# Shaping a minibinder for a DUF7587 protein

The target is a DUF7587 domain-containing protein from Beauveria bassiana.

Target sequence: MGRSEYNVDVFYVSPGGYQDVAKPGEGITAAGKDEIDLELKRSSKEEVKRCLEKHWNNEDSSPLLSTYENEDHAYEIASRFLREGHTVTIVVIHLATISGKGFTWRKARPLIESLGLKILPGKIYRYSESERLFVHHIPDAAITEARQLTQDIIS

Starting minibinder: MKRKRIIILTFYKLEDGTPAAIIELDGKKMLITKDGVLFSEDDEVFKDVSKSIIRQAIRILREL

Folding the sequences together gives this model.
Amino acid sequence: MGRSEYNVDVFYVSPGGYQDVAKPGEGITAAGKDEIDLELKRSSKEEVKRCLEKHWNNEDSSPLLSTYENEDHAYEIASRFLREGHTVTIVVIHLATISGKGFTWRKARPLIESLGLKILPGKIYRYSESERLFVHHIPDAAITEARQLTQDIIS
Amino acid sequence: MKRKRIIILTFYKLEDGTPAAIIELDGKKMLITKDGVLFSEDDEVFKDVSKSIIRQAIRILREL
């Protein structure tokens, strides 16, 4: 049974080659292991607010994975990594694959608004418009495509 | 259940300094410049590549 909010693709962007970003058979794993419940059943508003602030300020290893429904947002982020000299991977995730299987996500913008979070630096607030946050892990089965971007020096 | 698709985009400069990109899918290559697709090894392989991927590659090329 699929819900309309699950009938979409979202884009995960990270520096690194595809197999460094999303391990075959495993998927994408967040750097941080802190327990956090974005649905506020087992975590307080203050805990979630602090976790989100640290995540978007690139503080500490985050248990969160940011994805974007808007492909333009993903490519803007990827382009910055590419210009900085990184190989960068864009991973395409089809949310219907995980519908009803215990993997959940939250839309970032409603969460920012409900928690009263302050406006974040740079373009983070603009990108949050299409952002969907996962906790800890995105399974390999949800990944349908990867796009690995690199710059090379060719004669 | 769909198989994962791996698309590799390599951005580089031609000998004359013109930015170019190679898009690789299923072992076949497509060459793109800021003016569009110059060459495709197999049109059938690339017919299902999203126009968005090509458009975004061209946007990147124009910034190089």

All structures and outcomes here come from a structure prediction model, and real binding may differ.

## The binder's second helix

What does shortening a helix side chain with p.Gln56Asn do? It is predicted to boost binding, and this design becomes the reference. Like glutamine, asparagine hydrogen-bonds to the target's Asp72 and rests against Tyr75, while the binder's Ile8 gains contact with the target's Gln148. The shorter amide may make the same interactions with less flexibility to give up.

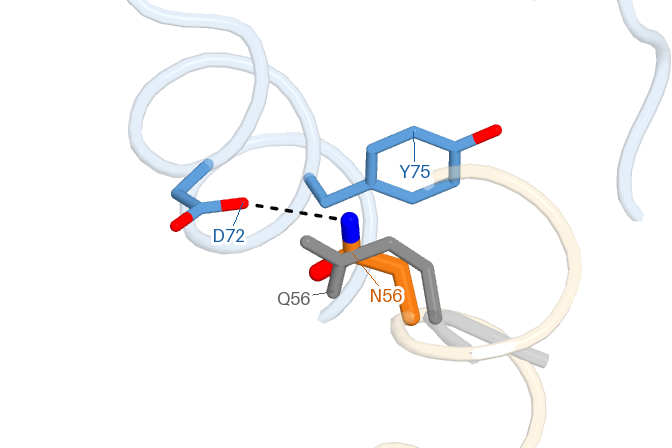
The p.Gln56Asn swap beside Asp72 and Tyr75, with the old side chain in gray, the new one in orange and target residues in blue. Each close-up shows one of several predicted models, with close polar atoms joined by dashes; the text follows the consensus of the predictions, so the two can differ.

How does p.Ser52Tyr fare, one turn earlier? It underperforms in silico. Serine hydrogen-bonds to the target's Glu71, whereas tyrosine leans on Glu71 and Tyr75 and hydrogen-bonds to Asp72. The added contacts bring no benefit, perhaps because the ring is too bulky here or the Glu71 bond matters more.

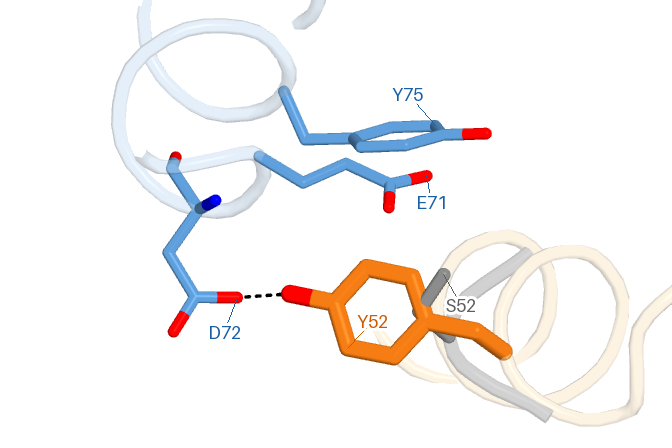
The p.Ser52Tyr swap with target residues Glu71, Asp72 and Tyr75.

What about a ring next door, with p.Ile53Tyr? This design is inferior by the score. Tyrosine keeps isoleucine's contact with the target's Arg147 and also reaches Tyr75. Other contacts rearrange, with the binder's Ile8 leaving Gln148, so a compact hydrophobic side chain may fit more easily.

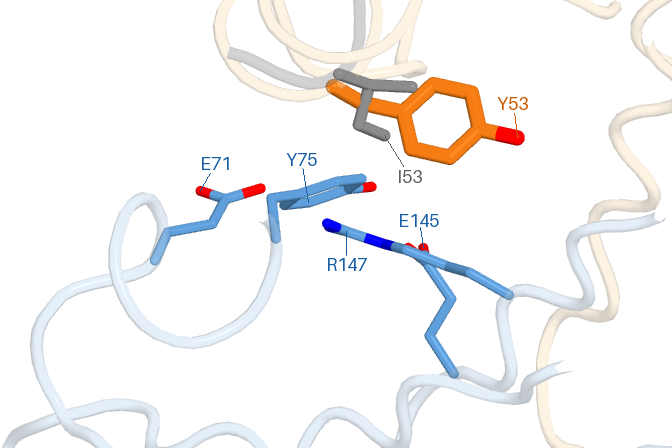
The p.Ile53Tyr swap among target residues Glu71, Tyr75, Glu145 and Arg147.

What happens when p.Asn56Glu introduces an acid? The swap is predicted to be severely damaging. The binder shifts, and position 56 loses the target's Asp72 and Tyr75, only grazing Gln148. The salt bridge from the binder's Arg59 to Glu76 also goes. Glutamate is about the size of the original glutamine, so charge is the likely cause: it would repel Asp72 and cannot donate a hydrogen bond to it.

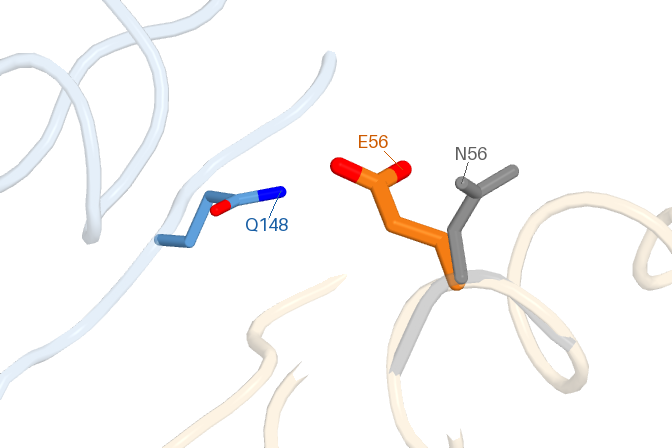
The p.Asn56Glu swap near target Gln148, with the old binder laid onto the new pose.

## The first strand and the loop before it

Does p.Lys2Val matter, near the binder's N-terminus? It is predicted to be tolerated, with no real gain. Lysine has no lasting contact with the target and valine only brushes Asp140, so the reference keeps Lys2.

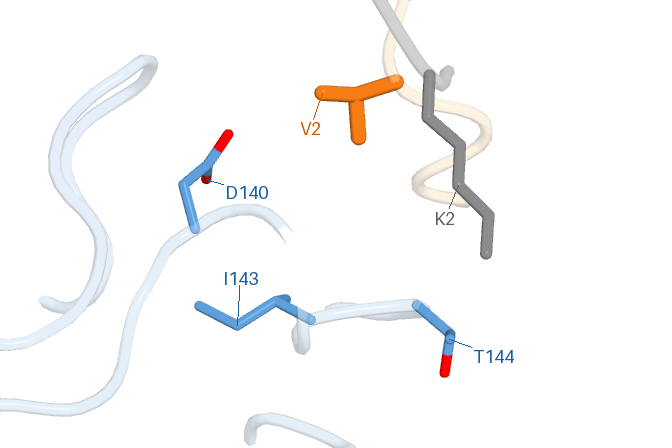
The p.Lys2Val swap near target residues Asp140, Ile143 and Thr144.

Can p.Leu9Ile exchange one isomer for another in the strand? This trial is predicted to diminish binding sharply. Leucine lies against the target's Leu149, and its backbone pairs with Gln148 and Thr150. With isoleucine, the binder adopts a different pose and only the Gln148 pairing remains at this position. Isoleucine usually suits strands, but its branch close to the backbone may not fit this spot.

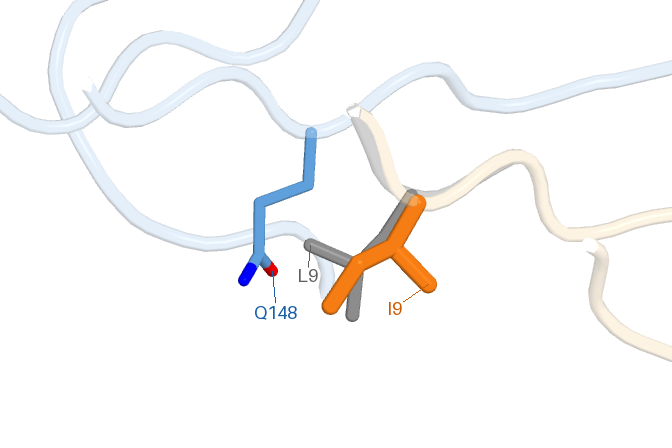
The p.Leu9Ile swap near target Gln148, with the old binder laid onto the new pose.

What does a positive charge from p.Ile8Lys bring? It outperforms in silico, and the new reference carries both Lys8 and Asn56. Isoleucine sits against the target's Gln148, which lysine hardly reaches, so the contacts don't explain the gain. One possibility is that this position is partly exposed and suits a polar side chain.

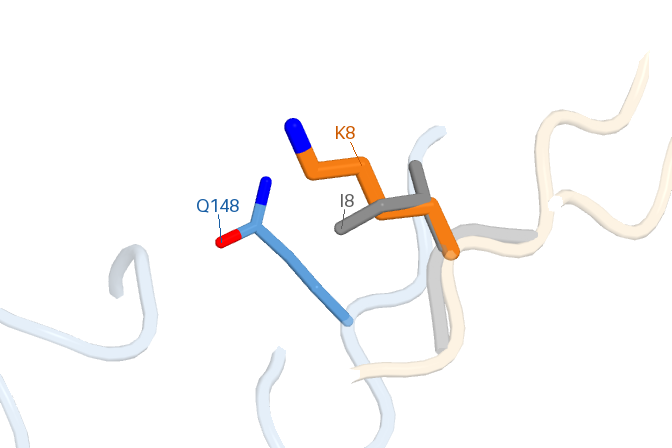
The p.Ile8Lys swap beside target Gln148.

Is the strand sensitive to p.Ile6Leu? The design comes out level by the score, and Ile6 stays. Leucine keeps the contact with the target's Tyr18 and adds Ala146, while the binder's Lys4 gains a hydrogen bond to the backbone of Ile143. Either hydrophobic shape seems to serve.

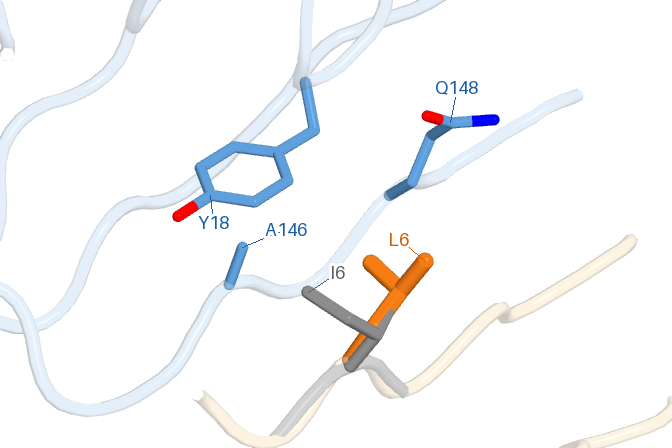
The p.Ile6Leu swap with target residues Tyr18, Ala146 and Gln148.

## Around the edges of the interface

What comes of p.Val45Thr in the binder's first helix? Predicted binding is essentially unchanged. Threonine puts a hydroxyl in place of a methyl group, but neither residue stays in contact with the target, and Val45 remains.

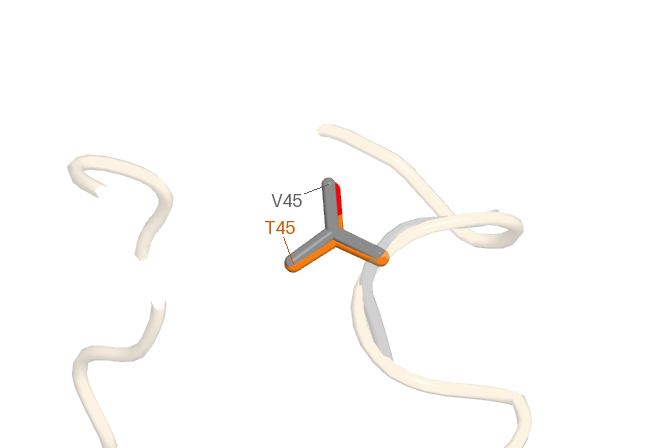
The p.Val45Thr swap, with no target residue close enough to draw.

And p.Leu64Ile, at the C-terminus? It performs about the same in silico and is not kept. Both side chains merely skim the target's Gln151, which probably leaves their shape with little to influence.

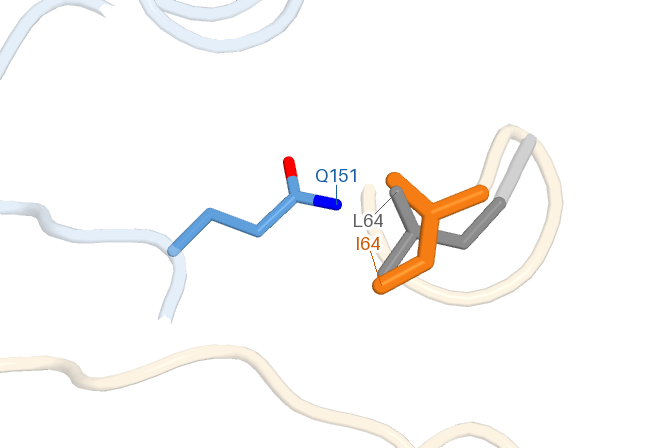
The p.Leu64Ile swap near target Gln151.

Does p.Arg3Ser make a difference in the opening loop? The swap is predicted to be neutral. Neither the long, charged arginine nor the small serine holds on to the target, and the reference retains Arg3.

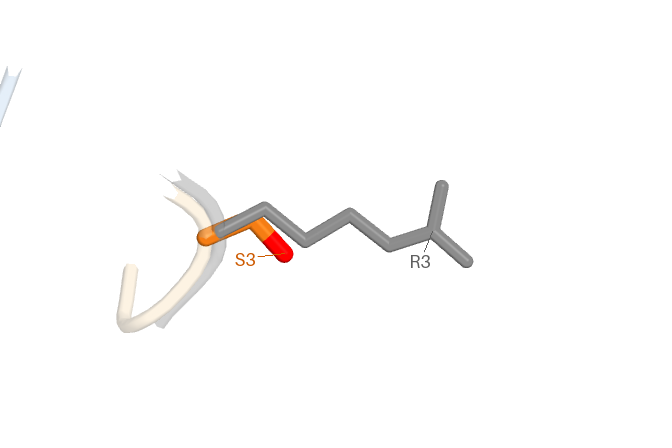
The p.Arg3Ser swap, with no target residue close enough to draw.

How does the second helix take p.Arg55Asn? It is predicted to be tolerated, though it does not replace the reference. Arginine forms a salt bridge with the target's Asp72, and asparagine makes no lasting contact. That bridge appears dispensable, perhaps because the binder's Asn56 also engages Asp72.

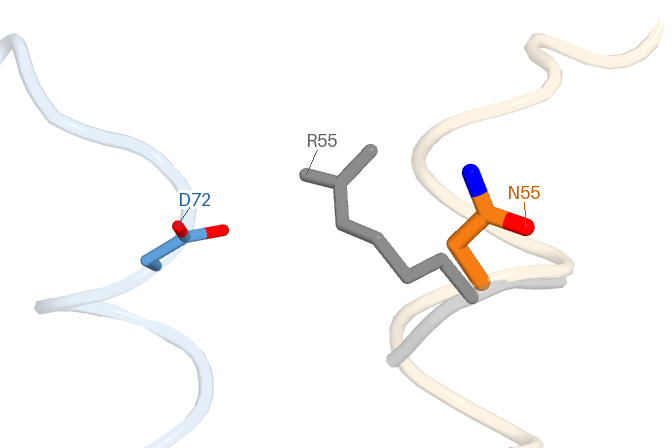
The p.Arg55Asn swap near target Asp72.

## The binder's strands

Does p.Lys8Arg alter the picture? The two designs are comparable by the score, so Lys8 stays. Arginine turns a faint contact with the target's Gln148 into a hydrogen bond, without an evident reward. Both long, basic residues do well here, suggesting that their shared character matters more than that bond.

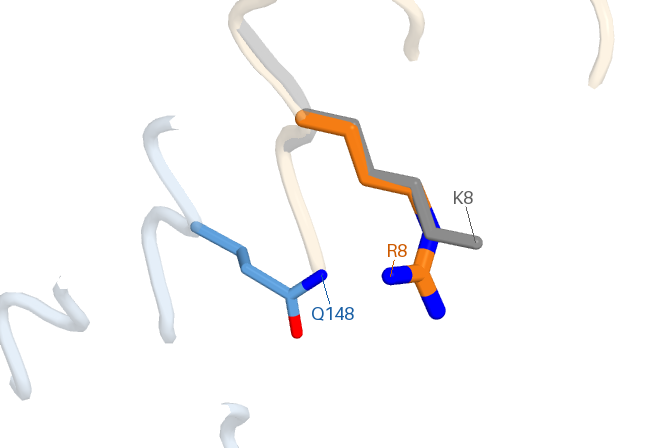
The p.Lys8Arg swap beside target Gln148.

What follows from p.Pro19Asn in the second strand? There is no clear change in silico. Removing proline frees the backbone, but neither residue engages the target consistently, and Pro19 is retained.

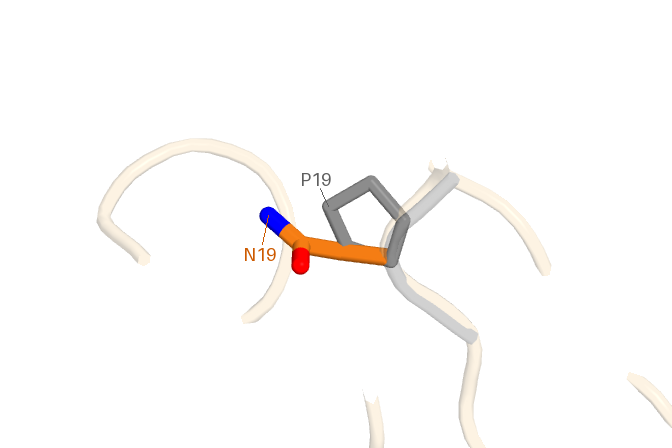
The p.Pro19Asn swap, with no target residue close enough to draw.

How does position 9 respond to p.Leu9Met? Methionine is predicted to be tolerated, without displacing leucine from the reference. It preserves the backbone pairing with the target's Gln148 and Thr150 and the contact with Leu149, and also reaches Arg147. Like leucine, it has no branch at the beta carbon, which supports the idea that isoleucine's shape is the problem.

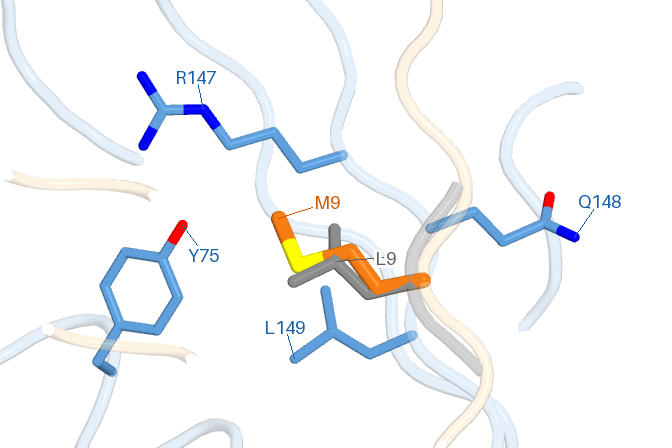
The p.Leu9Met swap among target residues Tyr75, Arg147, Gln148 and Leu149.

What if p.Arg5Leu removes a charge from the first strand? Predicted binding holds steady, and Arg5 stays. Leucine loses the salt bridge to the target's Glu145 but still lies against that residue, and the backbone still pairs with Thr144 and Ala146. The pairing seems to count for more than the charge.

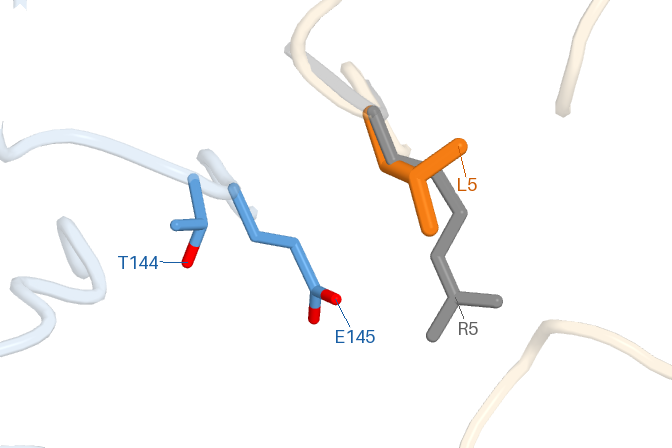
The p.Arg5Leu swap with target residues Thr144 and Glu145.

## Charged positions on helix and strand

What does shortening an acid with p.Glu63Asp do, late in the second helix? It matches the reference in silico and is not adopted. Aspartate keeps the salt bridge to the target's Arg83 but loses the hydrogen bond to Ser79, which apparently contributes little.

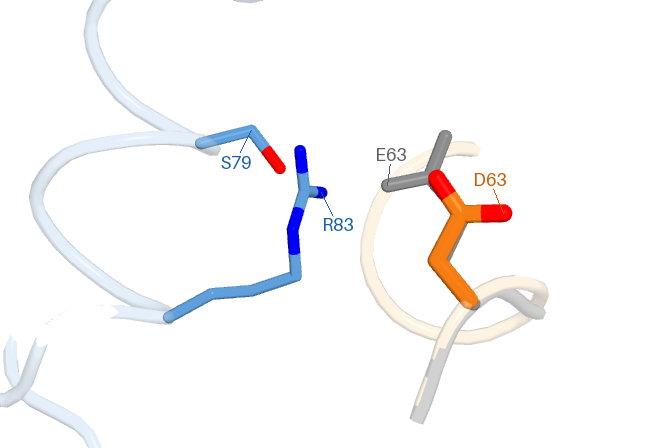
The p.Glu63Asp swap with target residues Ser79 and Arg83.

What about exchanging basic residues with p.Arg5Lys? The result is neither superior nor inferior by the score, leaving Arg5 in place. Lysine reproduces the salt bridge with the target's Glu145 and the backbone pairing with Thr144 and Ala146. Together with the leucine result, this suggests a forgiving position.

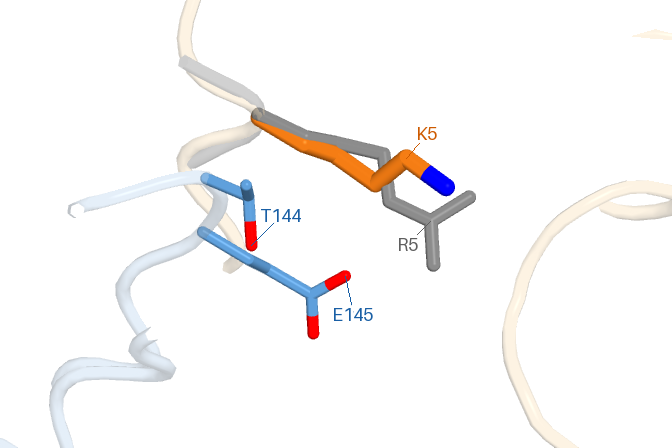
The p.Arg5Lys swap with target residues Thr144 and Glu145.

## What this target asks of a binder

The best design carries p.Gln56Asn and p.Ile8Lys. It is far superior to the starting design by the score, and its interface is predicted with confidence.

Final minibinder: MKRKRIIKLTFYKLEDGTPAAIIELDGKKMLITKDGVLFSEDDEVFKDVSKSIIRNAIRILREL

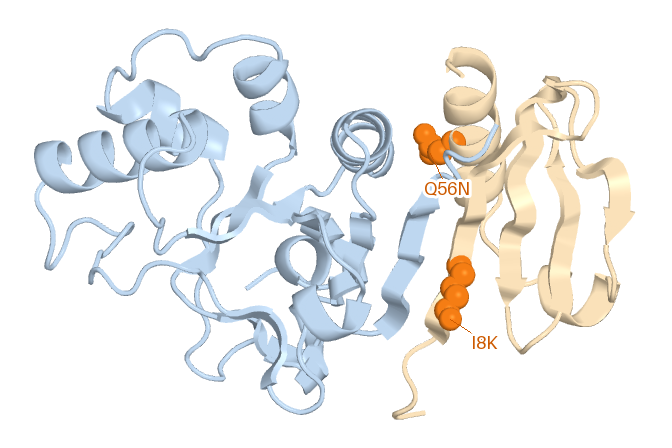
The whole final complex, with the target in pale blue, the binder in pale orange and the side chains that differ from the start as orange spheres.

The predictions favor a binder strand that pairs, through the backbones of positions 5, 7, 9 and 11, with the target from Thr144 to Asp152. Position 9 does best with leucine or methionine against Leu149. Position 6 accepts isoleucine or leucine against Tyr18, position 8 prefers lysine or arginine to isoleucine, and position 5 needs no charge. The binder's Lys4 bridges to Asp140 and its Phe11 meets Leu82, Leu149 and Gln151, though neither is varied here.

On the binder's second helix, the predictions favor a short, neutral amide at 56 facing the target's Asp72 and Tyr75, a small serine at 52 by Glu71, and isoleucine at 53 against Arg147. The binder's Arg59 pairs with Glu76, and either acid at 63 reaches Arg83. The swaps at binder positions 2, 3, 19, 45, 55 and 64 make little difference.

The choices to avoid are tyrosine at 52 or 53 and, above all, glutamate at 56 or isoleucine at 9, each of which moves the binder out of its predicted pose.